Biochemist: Which surface does this antibody Fv cover on its target, a protein from Alphaproteobacteria?

The target sequence is: MKISYFALLRDATRKHSEVWERPAPTLRVLMDDLAAEYGANFARWVMKNGELAGYAIILVNGKDVRGLQGLDTPLAADSDVFIFPPLAGG

The starting design is: VH: QVQLVQSGAEVKKPGSSVKVSCKASGGSDYVAAVSWVRQAPGQGLEYLGWILTQFGTPKYNEKFKGRVTITADKSTSTAYMELSSLRSEDTAVYYCAREDFPDDDSEDGYYWGQGTMVTVSS VL: DVVMTQSPLSLPVTLGQPASISCRSSQSLLSENGVLLLYWFQQRPGQSPRRLIYKGSERDSGVPDRFSGSGSGTDFTLKISRVEAEDVGVYYCMQYLYPPSTFGQGTKLEIK

Folding the sequences together gives this model.
């Protein structure tokens, strides 16, 4: 799947995007694996107490996951994932 | 360099609506966040809401939810803010602000429009 | 909403002297590694705001090095090492960690 990072997450990953080849059947699995890969500097902006942080936005195939199944949203190998930390617009 | 050009000043009656435009030039066509901020005469800045322009995903300050609508037209690089049920206390300069997220090695940018004066009077 | 409180609200300064503007948040804006979700803006008379400082301490493009931002937790400071005539205006802090984004009341800087 393709993962795109924005704002502070570009600093934490040192990437604008990447092709993530490790299987992740749900967003929860992906987020856990990304937190393991990039550590606290990534995780603090997107996860809080095992849940998606209230100020973070994740889009799967252009749709906000809060309008889907949240962290239980299914992912496929061709999914397009955008991850936004807190943005100046709010 | 990104430049934001807003629509012209408006005079409105109470109970009507206003729609302000914000056109970007010279910016990334990748991903941007456009915010709307107002400044009443002699006052500070107040945030209304924002939109991710590529995805049309608006978020609102709950104080204005139900009266404010924020949209974007990707083909013209233009964002819009419409405020309904206008009152005299809505008299303010309305600004757009844009945060660009280039897809190359360029730094993220933050830019303001020139402002649009909206006057609400009977 | 997070309340941002600036002091002073009015700051007369002699040309060439330093200036310091404080901003306090009602909630911590801290990342433990020093990244702050706080901007400083300058609004010159009759103009739209301009970003000066992002991430609490990083100068935006074209901002002179006499401007610096610092702080942690709930206490933030914008400093101007040597005030120039072009620095007249209103300065705002803004937090963007907790929606909605909120601004301080502004600090009006004047040359006395």
């Amino acid at each position: 799947m393709k993962i795109s990072y924005f704002a502070l997450l570009r600093d934490a990953t040192r990437k604008h995007s990447e092709v993530w080849e490790r299987p992740a059947p749900t967003l929860r699995v992906l987020m856990d694996d990304l937190a393991a890969e990039y550590g606290a500097n990534f995780a603090r902006w997107v996860m809080k107490n095992g849940e998606l942080a209230g100020y973070a936005i994740i889009l799967v195939n252009g749709k906000d996951v809060r309008g889907l199944q949240g962290l239980d949203t299914p992912l496929a190998a061709d999914s397009d994932v955008f991850i936004f930390p807190p943005l100046a617009g709010g | 360099q990104v430049q934001l050009v807003q629509s012209g000043a408006e005079v409105k009656k109470p109970g009507s609506s206003v729609k302000v435009s914000c056109k970007a030039s010279g910016g990334s066509d990748y991903v941007a966040a456009v915010s709307w901020v107002r400044q009443a005469p002699g006052q500070g800045l107040e945030y209304l809401g924002w939109i991710l322009t590529q995805f049309g995903t608006p978020k609102y300050n709950e104080k204005f939810k139900g009266r404010v609508t924020i949209t974007a037209d990707k083909s013209t690089s233009t964002a819009y803010m419409e405020l309904s049920s206008l009152r005299s206390e809505d008299t303010a300069v309305y600004y757009c602000a844009r945060e660009d997220f280039p897809d190359d090695d360029s730094e993220d940018g933050y830019y303001w429009g020139q402002g649009t004066m909206v006057t609400v009077s009977s | 909403d997070v309340v941002m409180t600036q002091s002073p609200l009015s700051l007369p300064v002699t040309l060439g002297q330093p200036a310091s503007i404080s901003c306090r948040s009602s909630q911590s804006l801290l990342s433990e590694n020093g990244v702050l979700l706080l901007y400083w803006f300058q609004q010159r008379p009759g103009q739209s705001p301009r970003r000066l400082i992002y991430k609490g301490s990083e100068r935006d493009s074209g901002v002179p090095d006499r401007f610096s931002g610092s702080g942690s937790g709930t206490d933030f400071t914008l400093k101007i090492s040597r005030v120039e005539a072009e620095d007249v205006g209103v300065y705002y802090c803004m937090q963007y960690l907790y929606p909605p984004s909120t601004f301080g009341q502004g600090t009006k800087l004047e040359i006395k």

Structural biologist: It covers a largely hydrophobic strand face, neighbouring helices and loops, and the C-terminal tail, P86 to G90. The structures and binding effects discussed here are all computed, not measured. Numbering is sequential along each chain, and I label the antibody's residues heavy or light.

Biochemist: What do heavy Q54E in CDR-H2 and heavy E99G in CDR-H3 do?

Structural biologist: Predicted affinity falls, so the starting design remains our best so far, the incumbent. Heavy position 54 makes no lasting contact either way. Glycine gives up a faint touch on target A88, and light S101 loses its hydrogen bond to that residue's backbone. Neither swap can be blamed alone.

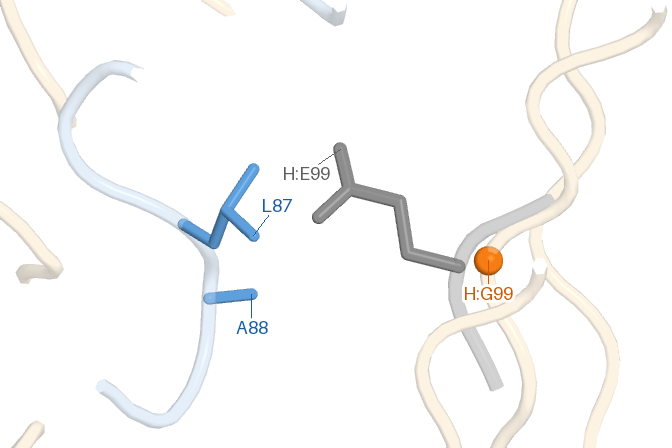
Heavy E99G near target L87 and A88, with the old side chain gray, the new one orange and target residues blue. In every panel, a dashed line is a polar contact in that particular model; a bond that most other predictions lack is treated as absent in the text.

Biochemist: And heavy S28T, in CDR-H1?

Structural biologist: Predicted affinity holds level, and the swap is not kept. Neither residue engages the target. Some packing disappears elsewhere, including heavy Y30 against target F6, without evident cost.

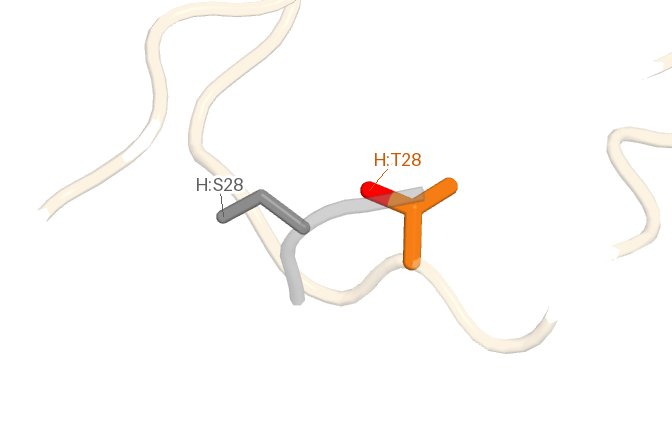
Heavy S28T, with no target residue close enough to draw.

Biochemist: How about heavy D105S with light E32R and S101G?

Structural biologist: Predicted affinity falls. Originally, heavy D105 grazes target H16, light E32 in CDR-L1 forms a salt bridge with target R44, and light S101 in CDR-L3 bonds to the tail. Two facing arginines might repel, but this variant cannot be placed reliably, so its contacts are unknown.

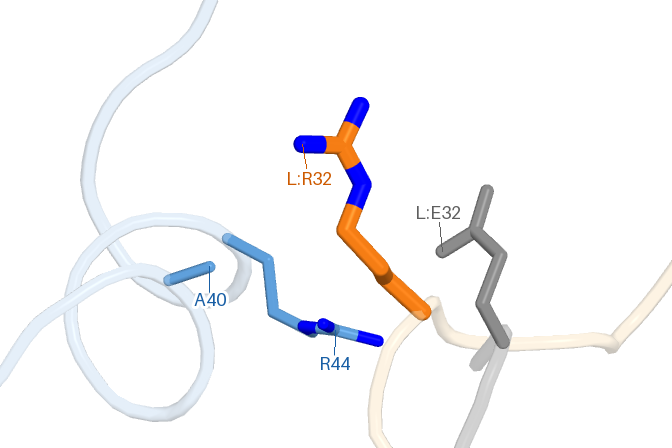
Light E32R near target A40 and R44, with the variant laid onto the earlier pose.

Biochemist: What comes of heavy T57F and E99L?

Structural biologist: Predicted affinity rises, and both join the incumbent. In CDR-H2, phenylalanine reaches target I57 and D64, where threonine has no steady contact. Leucine, like the glutamate, only brushes target A88. Added packing or removing a charge beside the nonpolar tail could explain the gain, which comes despite two antibody residues losing hydrogen bonds to the tail.

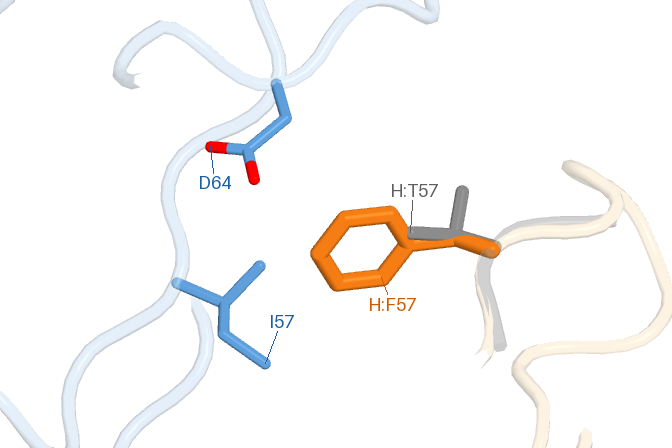
Heavy T57F beside target I57 and D64.

Biochemist: What about heavy A97N with light S101V?

Structural biologist: That pair lowers predicted affinity. Heavy A97, at the base of CDR-H3, skims target G90, and asparagine loses that touch. Valine packs against target A88, but light Y39 stops doing so, and heavy Y47 and light L37 also lose tail packing. The larger residues may crowd the tail.

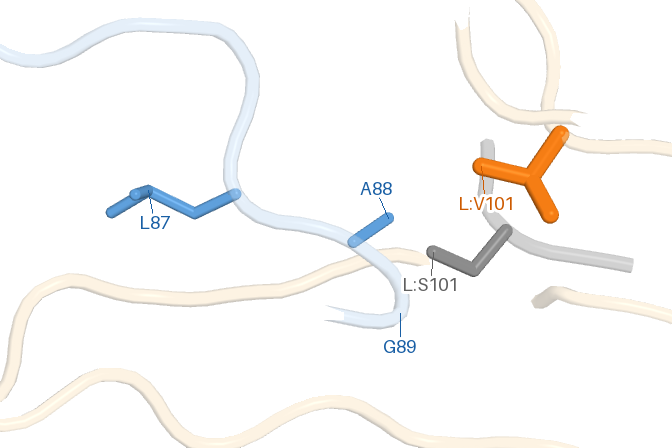
Light S101V beside target L87, A88 and G89.

Biochemist: And light L37F in CDR-L1 with light K55D in CDR-L2?

Structural biologist: Predicted affinity falls. Phenylalanine meets the same target residues as leucine: L8, W45 and P86. Aspartate, however, forfeits lysine's salt bridge with target D11 and puts like charges near each other. That seems the likelier cause, though the round doesn't isolate it.

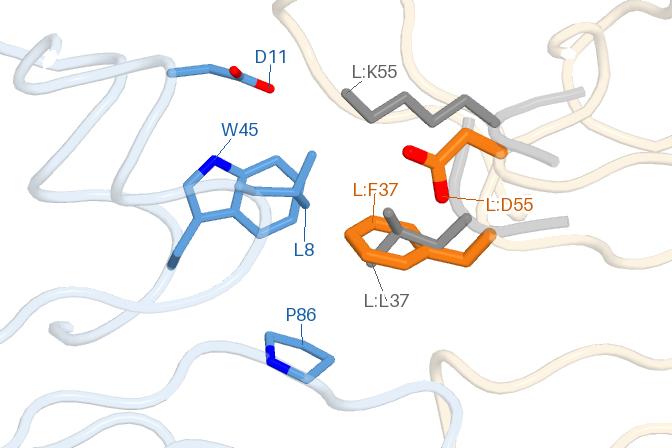
Light L37F and K55D among target L8, D11, W45 and P86.

Biochemist: How do heavy D104S and Y110Q fare, both in CDR-H3?

Structural biologist: Predicted affinity falls sharply. In the incumbent, heavy D104 makes a backbone hydrogen bond to target H16, while heavy Y110 rests on target G90 and bonds to its backbone. Neither replacement holds a contact, and heavy F101 comes away from target F6 and L87. The pair may unsettle the whole loop.

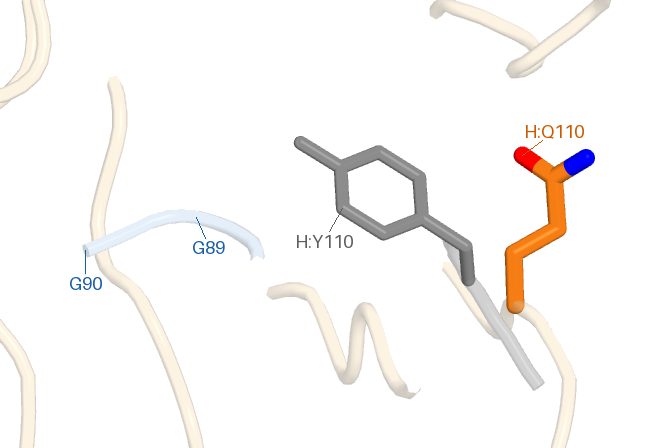
Heavy Y110Q near target G89 and G90.

Biochemist: What if it's heavy Y110F, with light S101D?

Structural biologist: Predicted affinity is about the same, so the incumbent stays. Lacking the hydroxyl, phenylalanine loses the bond to target G90 and lies against A88 instead. Aspartate hydrogen-bonds to the backbone of target G89 and G90, whereas serine only grazes the tail. Gains and losses may cancel.

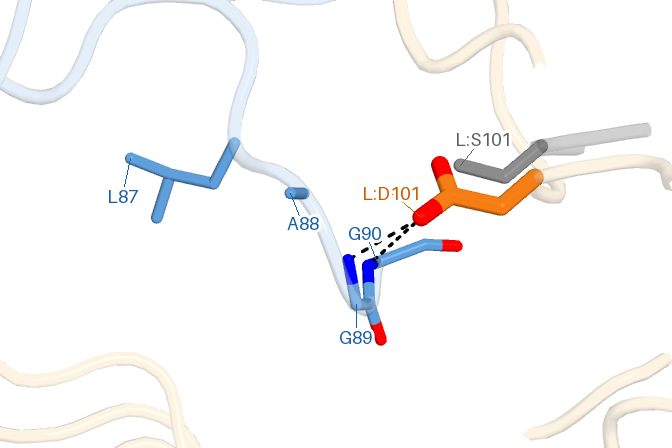
Light S101D alongside target L87 through G90.

Biochemist: Take heavy F57Y with light E32S and L97G.

Structural biologist: There's no real change in predicted affinity, and none is kept. Tyrosine retains target D64 but loses I57. Serine exchanges packing on target R44 for a hydrogen bond to N41. In CDR-L3, glycine sheds most of leucine's contact with target W45, Y55 and P86. New contacts elsewhere, such as light P99 on target P86, may compensate.

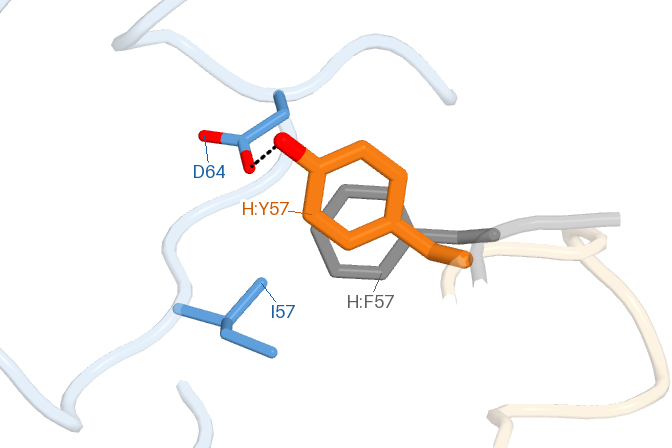
Heavy F57Y near target I57 and D64.

Biochemist: And light E32D alone?

Structural biologist: Predicted affinity stays level, so glutamate remains. The shorter aspartate forms a salt bridge with target R44, where the incumbent's glutamate simply packs. That bridge apparently adds little.

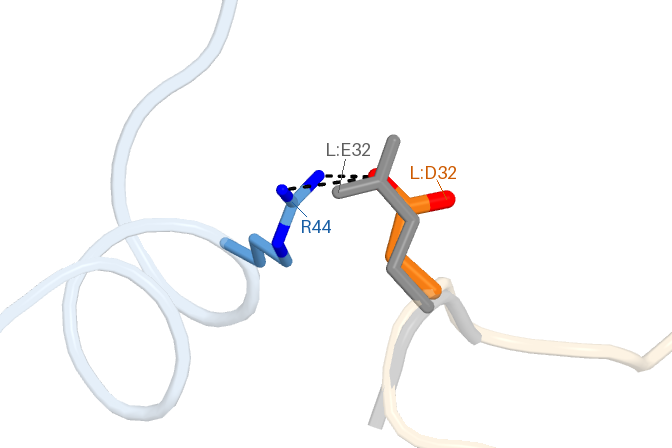
Light E32D beside target R44.

Biochemist: What about light E32D together with light P99A, in CDR-L3?

Structural biologist: Now predicted affinity falls. Aspartate again pairs with target R44 and is neutral alone, which points to light P99A. Proline lies against target Y55, while alanine merely brushes A88, and neighbouring light Y96 and L97 lose some packing too. Alanine seems to surrender contacts for little in return.

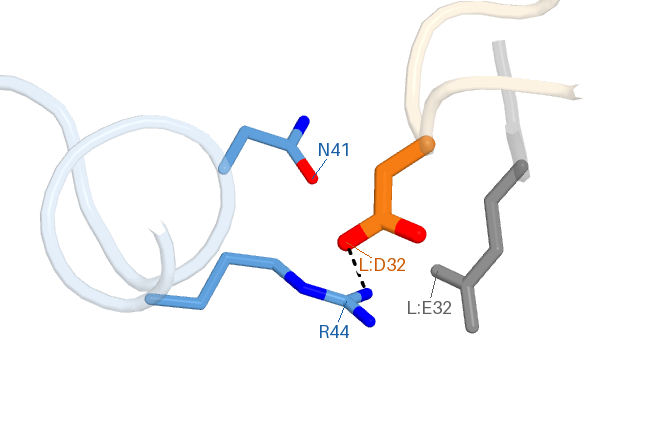
Light E32D near target N41 and R44, with the old binder laid onto the new pose.

Biochemist: What does heavy A33L do in CDR-H1?

Structural biologist: It raises predicted affinity and enters the incumbent. Alanine has no stable contact, whereas leucine reaches target L87. Heavy W50 and F101 let go of that residue, while heavy Y30 gains a hydrogen bond to target S4 and heavy V31 meets target F82. This swap earns the credit alone, plausibly by filling nonpolar space beside the tail.

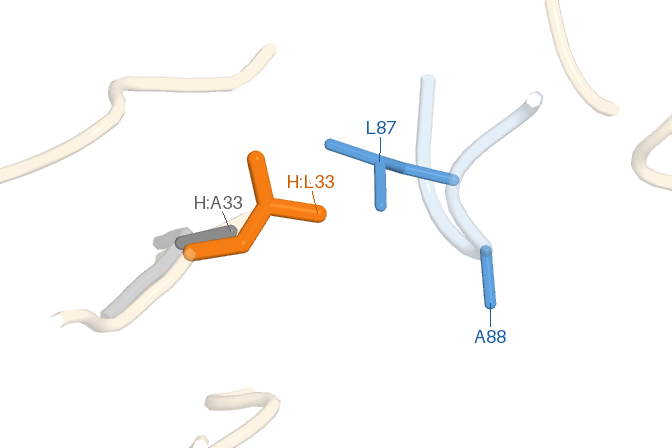
Heavy A33L beside target L87 and A88.

Biochemist: How about heavy F57Y with light L37M and Y96D?

Structural biologist: Predicted affinity falls, and the pose shifts. Tyrosine hydrogen-bonds to target D64 but leaves I57. Methionine keeps target L8 while losing W45 and P86. In CDR-L3, aspartate trades aromatic packing on target L87 and A88 for bonds to the G89 and G90 backbone. The polar gains apparently don't repay the hydrophobic losses.

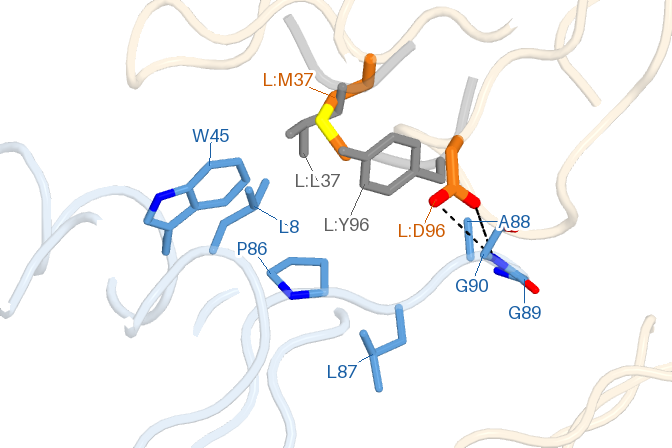
Light Y96D and L37M with target L8, W45 and P86 through G90.

Biochemist: And heavy Q54K with light L29V and P99S?

Structural biologist: Predicted affinity rises, and all three carry forward. Heavy position 54 and light position 29, in CDR-L1, stay clear of the target. Serine gives up proline's packing on target Y55 but hydrogen-bonds to the G90 backbone, which alanine's side chain cannot do. Heavy L33 and L99 also gain tail packing. A better-seated tail is a reasonable inference, though no swap is isolated.

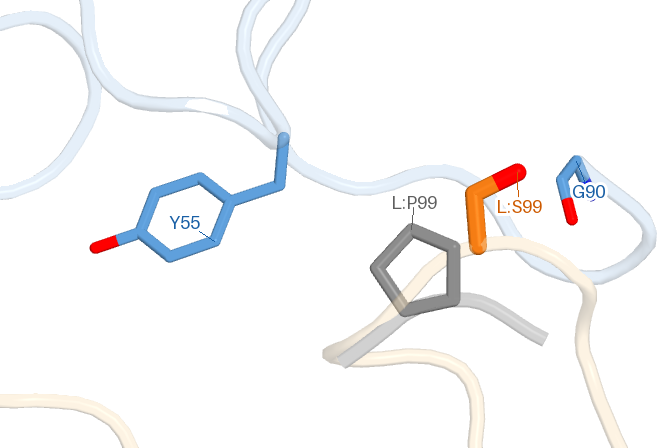
Light P99S with target Y55 and G90.

Biochemist: What follows from light E58D, L97K and S101A?

Structural biologist: A fall in predicted affinity. Light position 58, in CDR-L2, has no steady contact either way. Lysine keeps target Y55 but loses P86. By now light S101 bonds to the backbone of target G89 and G90, and alanine retains only packing and a backbone bond with G89. Either loss could matter.

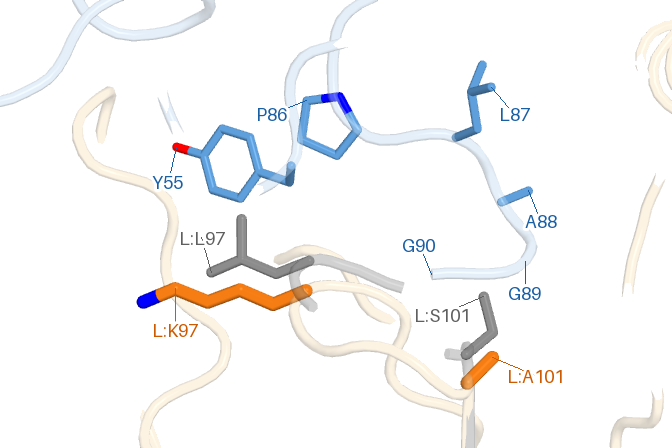
Light S101A and L97K with target Y55 and P86 through G90.

Biochemist: Suppose light S101A comes with heavy S28T and A32H instead?

Structural biologist: Predicted affinity falls here too. Neither CDR-H1 position engages the target, before or after. Alanine still touches target G89 without serine's hydrogen bonds, and heavy S35 loses its bond there as well. Two falls sharing light S101A suggest the hydroxyl matters, without proving it.

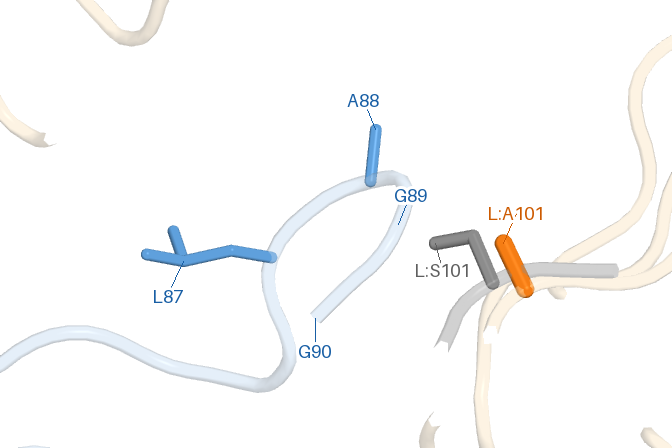
Light S101A alongside target L87 through G90.

Biochemist: What about heavy F101W in CDR-H3 with light N33L in CDR-L1?

Structural biologist: Predicted affinity falls steeply. Tryptophan keeps target F6 and L87, loses A7, and reaches R10 and F84. Leucine drops asparagine's hydrogen bond to the target N41 backbone and its packing on R44 and W45, picking up L8, D11 and A12. Heavy K59 also loses its salt bridge with target D64. Extra bulk or lost polar anchoring could be responsible.

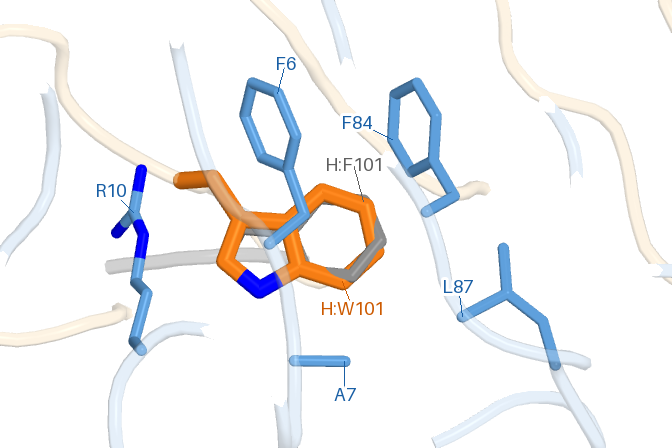
Heavy F101W among target F6, A7, R10, F84 and L87.

Biochemist: Which design comes out best overall?

Structural biologist: The incumbent carrying heavy A33L, Q54K, T57F and E99L with light L29V and P99S. Its predicted affinity is far above the start's, and its interface is modelled with confidence.

Its sequence is: VH: QVQLVQSGAEVKKPGSSVKVSCKASGGSDYVALVSWVRQAPGQGLEYLGWILTKFGFPKYNEKFKGRVTITADKSTSTAYMELSSLRSEDTAVYYCARLDFPDDDSEDGYYWGQGTMVTVSS VL: DVVMTQSPLSLPVTLGQPASISCRSSQSVLSENGVLLLYWFQQRPGQSPRRLIYKGSERDSGVPDRFSGSGSGTDFTLKISRVEAEDVGVYYCMQYLYSPSTFGQGTKLEIK

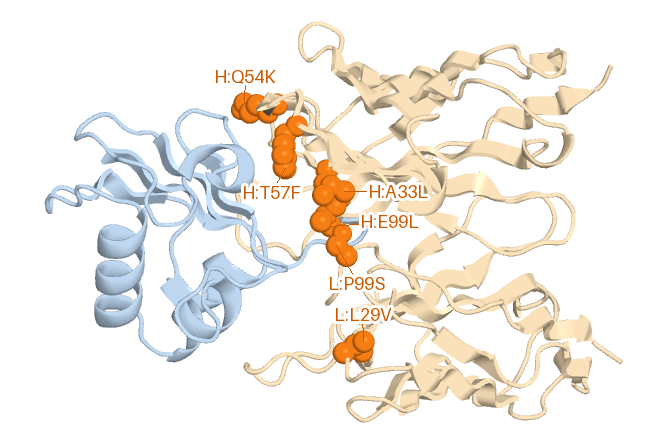
The whole final complex, with the target pale blue, the binder pale orange and side chains that differ from the start as orange spheres.

Biochemist: So what does this target want from a binder?

Structural biologist: The predictions favor holding its tail in two ways. Nonpolar side chains at heavy L33, L99, F101 and Y110 and light Y96 surround target L87 and A88. Target G89 and G90 offer only backbone, which suits the small hydroxyl-bearing heavy S35 and light S99 and S101.

Beyond the tail, they favor aromatics at heavy 50, 55 and 57 over the strand face, and heavy K59 opposite target D64. Light N33 and L37 meet the helix bearing target N41 and W45, while the CDR-H3 backbone bonds to target R10 and H16.

They disfavor alanine at light 99. More tentatively, since these swaps come in groups, they argue against an acid near target D11, polar replacements for the aromatics beside the tail, extra bulk at heavy 101, and nonpolar residues at light 33 or 101.